Student: The target is cell division protein ZapA from Lactobacillales.

Target sequence: MNQPKTRVKATISGKSYTIIGRKSQQEMQSIVRVLQEQLDQITRVSDKLSTEEVALLAAINAISNQFEKQEEVVALKKRVEQLEKELRSVQHKRPSIDANRKQELEKQFELQQDLLRR

Starting minibinder: MSRKEAIRRAEEVLERIEKLYEGNPNAPTLMGMLRAIFKIAKKSGKARAALKFLEEILEEAKKSDPNSLSSAYRLLRLKALDVFASDEDDDEDN

A model of the two together, with the target as the first chain:
Amino acid sequence: MNQPKTRVKATISGKSYTIIGRKSQQEMQSIVRVLQEQLDQITRVSDKLSTEEVALLAAINAISNQFEKQEEVVALKKRVEQLEKELRSVQHKRPSIDANRKQELEKQFELQQDLLRR
Amino acid sequence: MSRKEAIRRAEEVLERIEKLYEGNPNAPTLMGMLRAIFKIAKKSGKARAALKFLEEILEEAKKSDPNSLSSAYRLLRLKALDVFASDEDDDEDN
Repeated sequence: MNQPKTRVKATISGKSYTIIGRKSQQEMQSIVRVLQEQLDQITRVSDKLSTEEVALLAAINAISNQFEKQEEVVALKKRVEQLEKELRSVQHKRPSIDANRKQELEKQFELQQDLLRR
Repeated sequence: MSRKEAIRRAEEVLERIEKLYEGNPNAPTLMGMLRAIFKIAKKSGKARAALKFLEEILEEAKKSDPNSLSSAYRLLRLKALDVFASDEDDDEDN
């Protein structure tokens, strides 16, 4: 479902912006806070960078993390698919577990009947 | 190395990186970031530092699985700041 557009006012590095998007106000505020933290961290490492350089470095960090997470998702989907194949293979070969459980239940029923005759 | 030659070689290196990652659906974003670094570095007189950085990306790309950008992004995270913070300015144009 598409979310309705939201308008979030945010102060980023001393400037005010109106951010329009499809995320909730709470989600956008969390994004802005994380962005500000990254901009501050870059500025602390080097105080000689221009605003444009700091912004580009923050964008690089965010996009790098995005692609790393995309690769993790792809790898996890492949692993889930492989595990599903392995599970189907094990389930195909497991009829003896049900037989053992049935045999155990029959033993318990016979023992109970013996006790009752006494 | 002259600023003009550094720019020319950096453009060649960018094309080689792009070729190595062609077919990867996320390559356009990587190339956009590399070109943005280069553009800003040229404006700041850091074209030689940008060339060194792009050559490192190219060498990493040659060793890497073209379906994964993780090695290139690791270098971006580790070294992009060094391009902009380099103490070596380009030679002056004559």

All structures and outcomes here are computed predictions, with no laboratory measurement behind them.

Is Thr29Leu in the binder harmful or helpful?

Tutor: Harmful, the prediction suggests. Thr29, on the binder's second helix, rests against the target's Ile63 and Phe67. Leucine is larger and lacks the hydroxyl, but the mutant has no reliable pose to show whether either matters. The starting design remains our baseline.

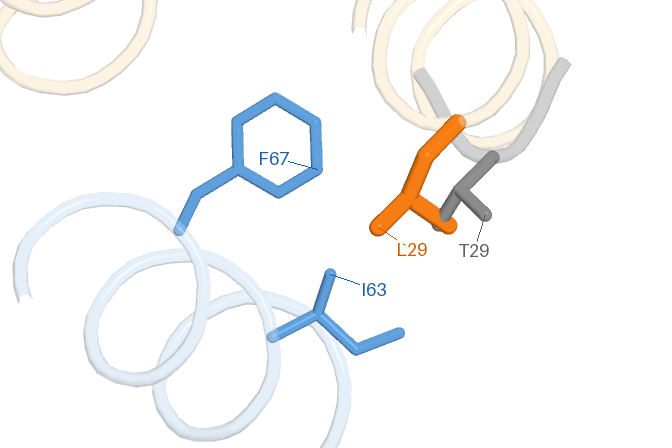
Thr29Leu beside target Ile63 and Phe67, with the old side chain gray, the new one orange and target residues blue. Throughout, dashed lines are the polar contacts of just the one model drawn; the description keeps to bonds found in a majority of the models.

Student: Does the binder bind better with Ile40Phe and Lys43Tyr?

Tutor: No, it is predicted to bind far worse. On the second helix, Ile40 lies against target Glu52, Glu53 and Leu56, while Lys43 forms a salt bridge with Glu52. The mutant cannot be placed confidently. Added bulk or lost charge could be responsible.

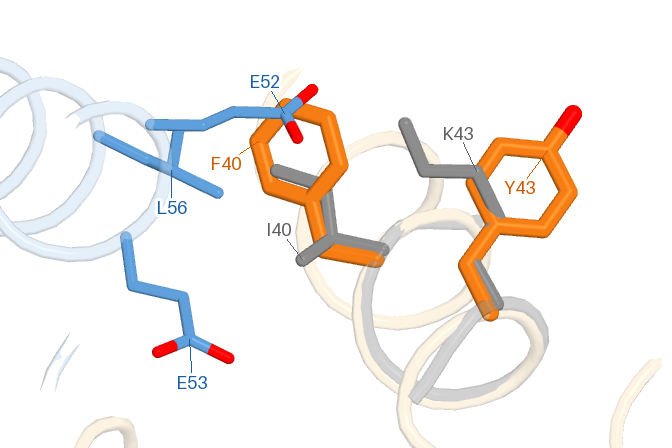
Ile40Phe and Lys43Tyr laid onto the baseline pose, near target Glu52, Glu53 and Leu56.

Student: How would binding shift with Met33Ser, Ala36Arg and Tyr73Trp?

Tutor: It would likely weaken greatly. Met33 touches target Ile60 and Ile63, Ala36 meets target Leu56, and Tyr73, on the fourth helix, covers target Ile63, Ser64 and Phe67. Polar replacements may suit this largely hydrophobic surface poorly, but no dependable pose emerges and no mutation is isolated.

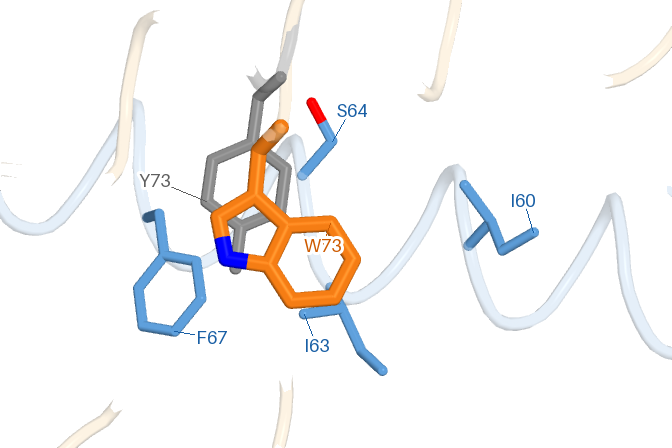
Tyr73Trp with target Ile60, Ile63, Ser64 and Phe67.

Student: Is Asn26Gln harmful or helpful?

Tutor: Neither, according to the prediction. Both amides lean on target Phe67 from the second helix, so the extra methylene seems to add little. The baseline keeps asparagine.

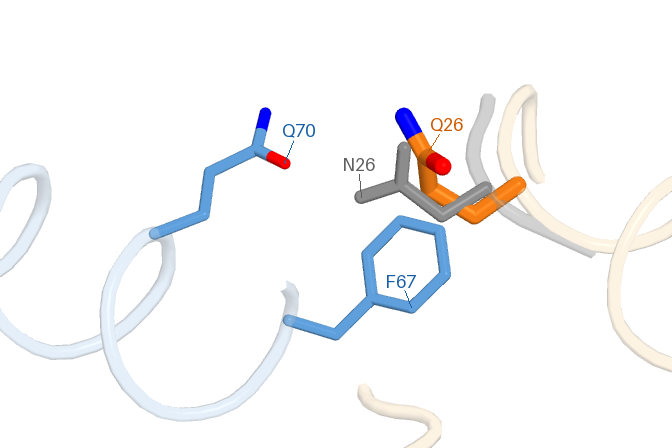
Asn26Gln near target Phe67 and Gln70.

Student: Is binding better with Ile40Trp and Phe84Lys?

Tutor: No, it is computed to be far worse. Ile40 and the fourth helix's Phe84 both contact target Glu53 and Leu56, and Phe84 also reaches target Leu57. Tryptophan may crowd this patch while lysine puts charge beside the leucines, though the mutant's placement is too uncertain to tell.

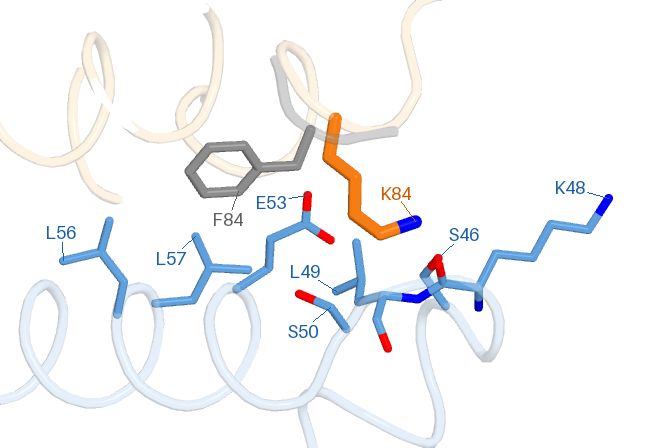
Phe84Lys laid onto the baseline pose, near target Leu49, Glu53, Leu56 and Leu57.

Student: How would binding shift if the binder took on Ala80Thr?

Tutor: It would probably strengthen, and this mutant becomes the baseline. On the fourth helix, Ala80 grazes target Leu57 and Ile60, and threonine only grazes Leu57. The benefit may be indirect, because the pose shifts: Ile40 trades target Glu52 for Leu57, Lys43 pairs with target Glu53, and Leu76 meets target Ser64. Meanwhile, Asn26 and Ala36 ease away from target Phe67 and Leu56, respectively.

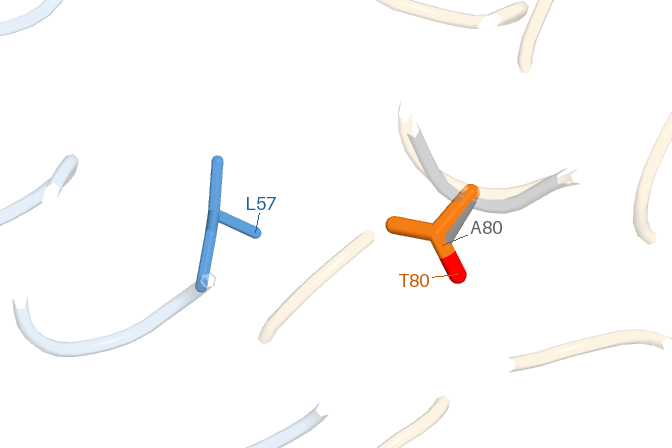
Ala80Thr beside target Leu57, with the old binder laid onto the new pose.

Student: Are Leu69Met and Thr80Ala together harmful or helpful?

Tutor: Harmful, as modelled. Leu69, on the fourth helix, has a backbone hydrogen bond to target Glu71, whereas methionine holds no steady contact. Binder Ser70 also loses its backbone bond there. With alanine back at 80, much of the previous rearrangement reverses, so either mutation could contribute. Thr80 stays.

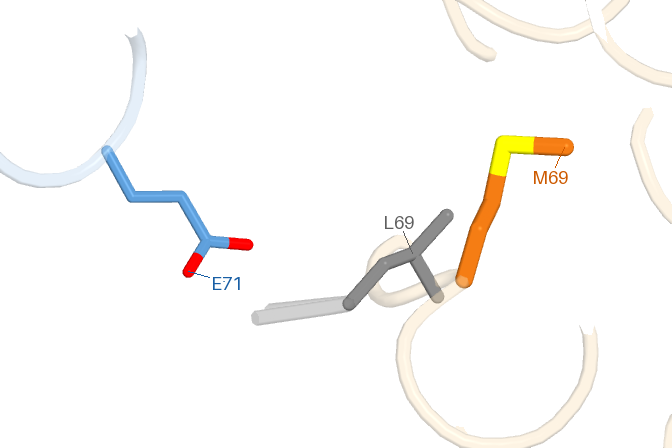
Leu69Met beside target Glu71.

Student: Does the binder do better with Ala36Lys and Thr80Ser?

Tutor: No, predicted binding is far worse, with no trustworthy pose. Ala36 sits just within reach of target Leu56 and Ile60, and Thr80 brushes target Leu57. A long, charged lysine plausibly suits that hydrophobic patch badly, although losing threonine's methyl group may matter too.

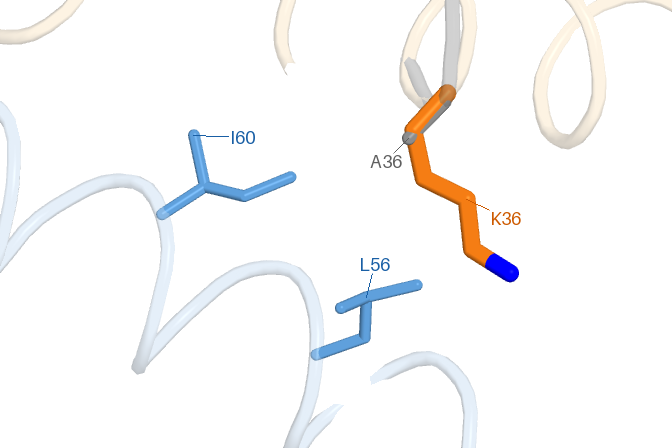
Ala36Lys laid onto the baseline pose, near target Leu56 and Ile60.

Student: What would Lys43Arg and Tyr73Ala do to binding?

Tutor: They would probably strengthen it, and both enter the baseline. Arg43 keeps the salt bridge to target Glu53, lies against that residue and hydrogen-bonds to the backbone of target Lys48, as its broad guanidinium group allows. Ala73 retains target Ser64 and Phe67 but gives up Glu68. Binder Asn26, Met33 and Leu69 now close around Phe67, perhaps because removing the ring makes room. Neither mutation can take sole credit.

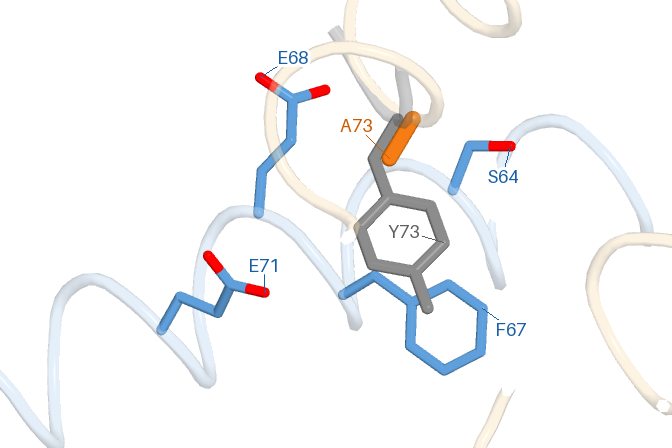
Tyr73Ala with target Ser64, Phe67, Glu68 and Glu71.

Student: Do Ser70Ala and Asp91Glu hurt or help?

Tutor: Neither, it appears from the prediction, so the baseline stands. Ser70, on the fourth helix, hydrogen-bonds to target Glu71, while alanine merely rests against it, suggesting those bonds are dispensable. Binder position 91 lies in a loop and makes no lasting target contact either way.

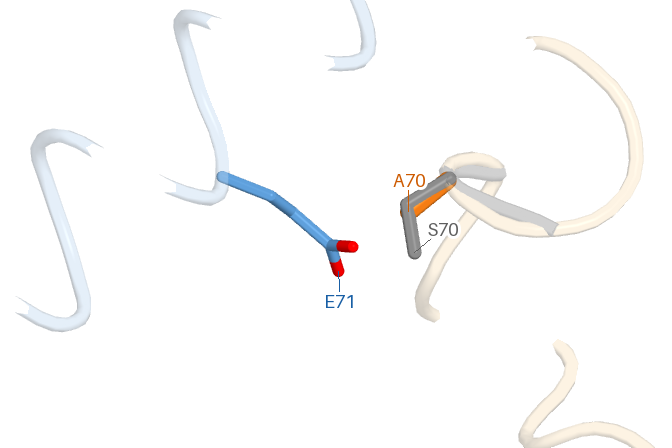
Ser70Ala beside target Glu71.

Student: Does the binder bind better with Ala36Thr?

Tutor: No, it is expected to bind about the same. Alanine only skims target Ile60, whereas threonine settles against Leu56 and Ile60. The fuller contact brings no clear benefit, so the baseline is unchanged.

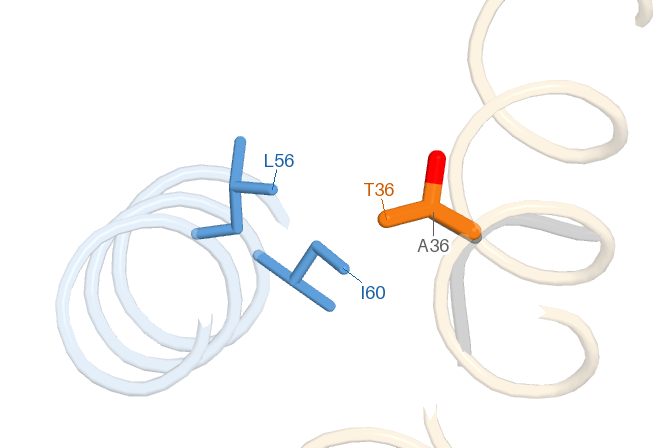
Ala36Thr with target Leu56 and Ile60.

Student: How would binding respond to Thr29Val and Met33Arg?

Tutor: It would likely weaken sharply. Thr29 touches target Phe67, and Met33 spans target Ile60, Ile63 and Phe67. Valine is close to threonine in size, so I suspect arginine's charge among those hydrophobic groups, but there is no credible pose or separate mutant to confirm it.

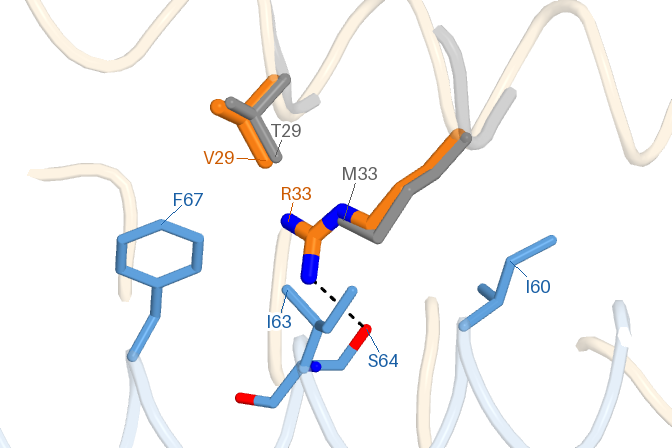
Met33Arg and Thr29Val with target Ile60, Ile63, Ser64 and Phe67.

Student: Is Asn26Ile with Ser68His harmful or helpful?

Tutor: Harmful, going by the prediction. Isoleucine preserves the contact with target Phe67. In the binder's loop, histidine replaces Ser68's hydrogen bond to target Glu71 with simple packing, and neighbouring Leu69 loses target Phe67. Those losses may explain the decline, though Ile26 is not cleared.

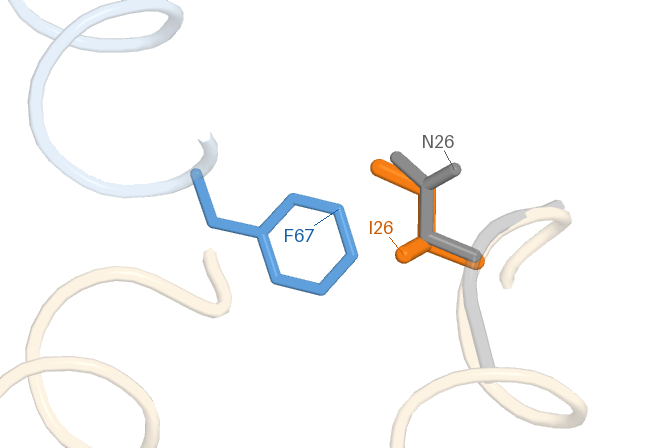
Asn26Ile beside target Phe67.

Student: Is binding better with Met33Ile, Ile40Ser and Arg43Tyr?

Tutor: No, modelled binding is far worse. Ile33 retains target Ile60 but misses Ile63 and Phe67. Ser40 scarcely reaches the target, where isoleucine pressed against Glu53 and Leu57. Tyr43 gives up arginine's salt bridge and backbone hydrogen bond. New contacts elsewhere, including a hydrogen bond from Ser44 to target Glu53, seem unable to compensate.

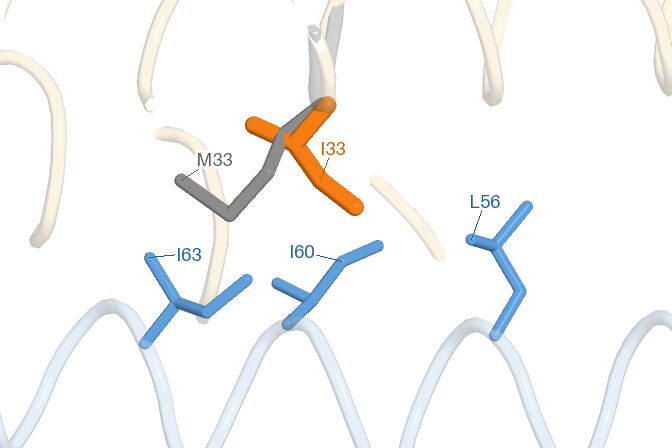
Met33Ile near target Leu56, Ile60 and Ile63, with the old binder laid onto the new pose.

Student: How would binding shift with Ala36Phe and Ser68Ala?

Tutor: It would likely weaken. Phenylalanine makes fuller contact than alanine, reaching target Leu56 and Ile60, but Arg43 stops packing against target Glu53, and Ala68 lacks the hydroxyl for a bond to target Glu71. Either the bulk or the missing bond could be the cost.

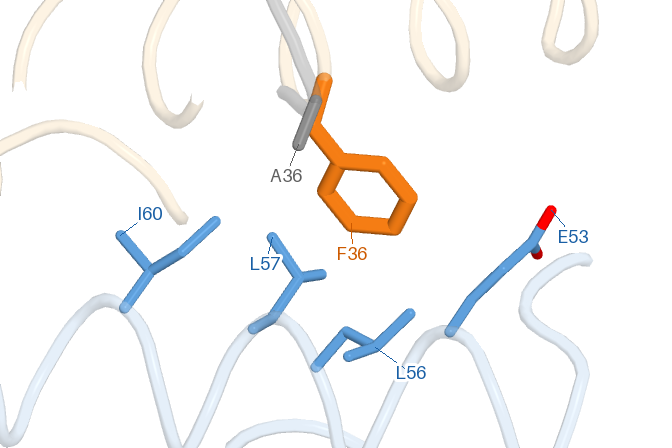
Ala36Phe with target Glu53, Leu56, Leu57 and Ile60.

Student: Are Ile40His and Asn67Phe harmful or helpful?

Tutor: Very harmful, by the prediction. His40 hydrogen-bonds to target Glu52 and Glu53 but leaves isoleucine's partner Leu57. The pose shifts, costing Arg43 its bond to target Lys48 and Met33 its contact with target Phe67. Binder loop position 67 hardly meets target Glu71 in either form. The new hydrogen bonds may come at the expense of overall fit.

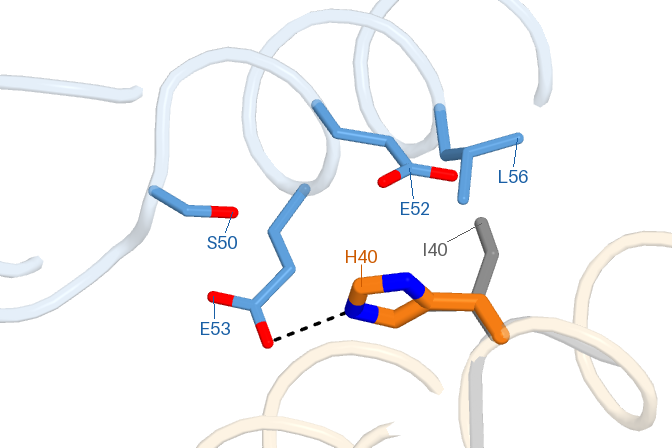
Ile40His near target Ser50, Glu52, Glu53 and Leu56, with the old binder laid onto the new pose.

Student: Does the binder bind better with Ala36Thr, Leu76Ile and Phe84Trp?

Tutor: Yes, it is predicted to, and all three join the baseline. Thr36 again meets target Leu56 and Ile60. On the fourth helix, Ile76 sits against target Ser64, which leucine only brushed, and Trp84 adds target Ser46 to phenylalanine's Leu49 and Leu57. Since Ala36Thr alone changes little, the gain presumably involves the other mutations or the combination.

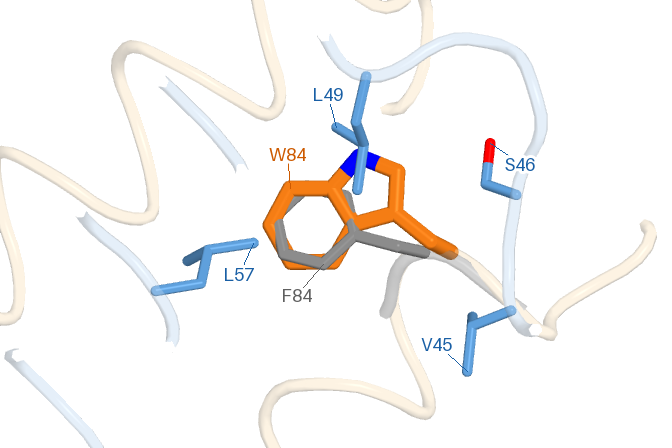
Phe84Trp with target Val45, Ser46, Leu49 and Leu57.

Student: What would happen to binding with Ile37Val and Leu81Tyr?

Tutor: It would probably not shift. Valine keeps the second helix's contact with target Ile60. On the fourth helix, Leu81 touches target Ile42 and Val45, whereas tyrosine meets Gln41, Ile42, Leu57 and Asn61 and hydrogen-bonds to Gln38. The contacts don't explain why this wider reach earns nothing. Neither mutation is kept.

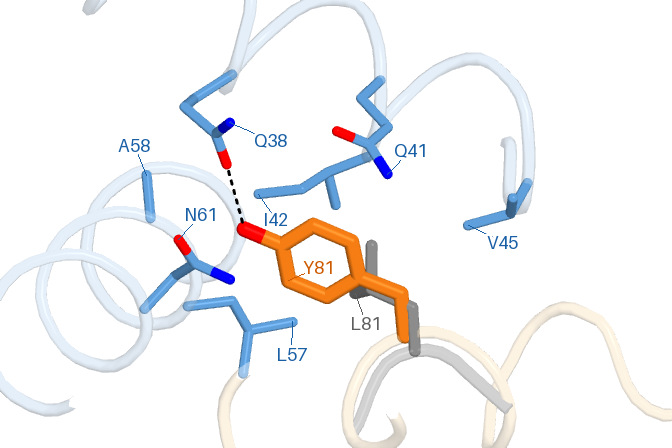
Leu81Tyr with target Gln38, Gln41, Ile42, Val45, Leu57 and Asn61.

Student: Is Asn26Lys with Trp84Phe harmful or helpful?

Tutor: Neither, as computed, so the baseline holds. Lys26 stays on target Phe67 and adds a hydrogen bond to Gln70. Phe84 keeps target Leu49 and Leu57 but loses Ser46, and Ile40 loses target Leu56. Gains and losses may cancel, or both mutations may matter little.

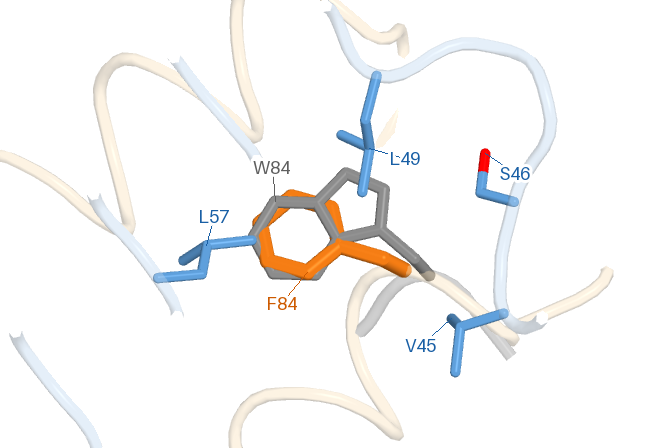
Trp84Phe with target Val45, Ser46, Leu49 and Leu57.

Student: Which design ranks best overall?

Tutor: The one carrying Ala36Thr, Lys43Arg, Tyr73Ala, Leu76Ile, Ala80Thr and Phe84Trp. It is predicted to bind far better than the start, with a confidently modelled interface.

Its sequence: MSRKEAIRRAEEVLERIEKLYEGNPNAPTLMGMLRTIFKIAKRSGKARAALKFLEEILEEAKKSDPNSLSSAARLIRLKTLDVWASDEDDDEDN

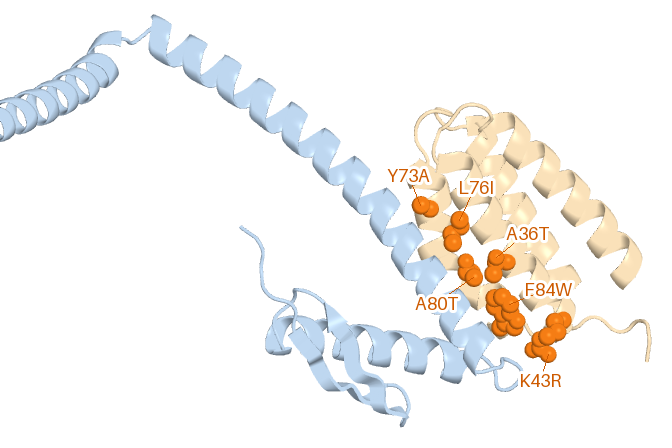
The final complex, with the target pale blue, the binder pale orange and side chains that differ from the start as orange spheres.

Student: So what does this target want from a binder?

Tutor: The predictions favor two binder helices covering the target's hydrophobic stripe of Leu56, Leu57, Ile60, Ile63 and Phe67, with polar contacts at either end.

On the binder's second helix, they favor nonpolar Met33 and Ile40, isoleucine or valine at 37, threonine over leucine at 29, and a small alanine or threonine at 36. Arg43 suits target Glu53 and the backbone of Lys48, while binder position 26 tolerates asparagine, glutamine or lysine.

On the fourth helix, the preferred combination has a small Ala73 beside target Phe67, branched Ile76 and Thr80, and leucine or tyrosine at 81. An aromatic ring at 84 covers target Leu49 and Leu57. Binder Ser68 and Leu69 hydrogen-bond to target Glu71, and Arg77 pairs with target Glu68, although no mutant tests that arginine.

The predictions disfavor designs with charge at binder positions 33, 36 or 84, aromatic or polar replacements at 40, tyrosine at 43, or loss of the serine at 68. Those warnings come from combined mutations, so individual blame is uncertain. Extra contacts do not reliably improve predicted binding, so judge each side chain by how the whole interface fits around it.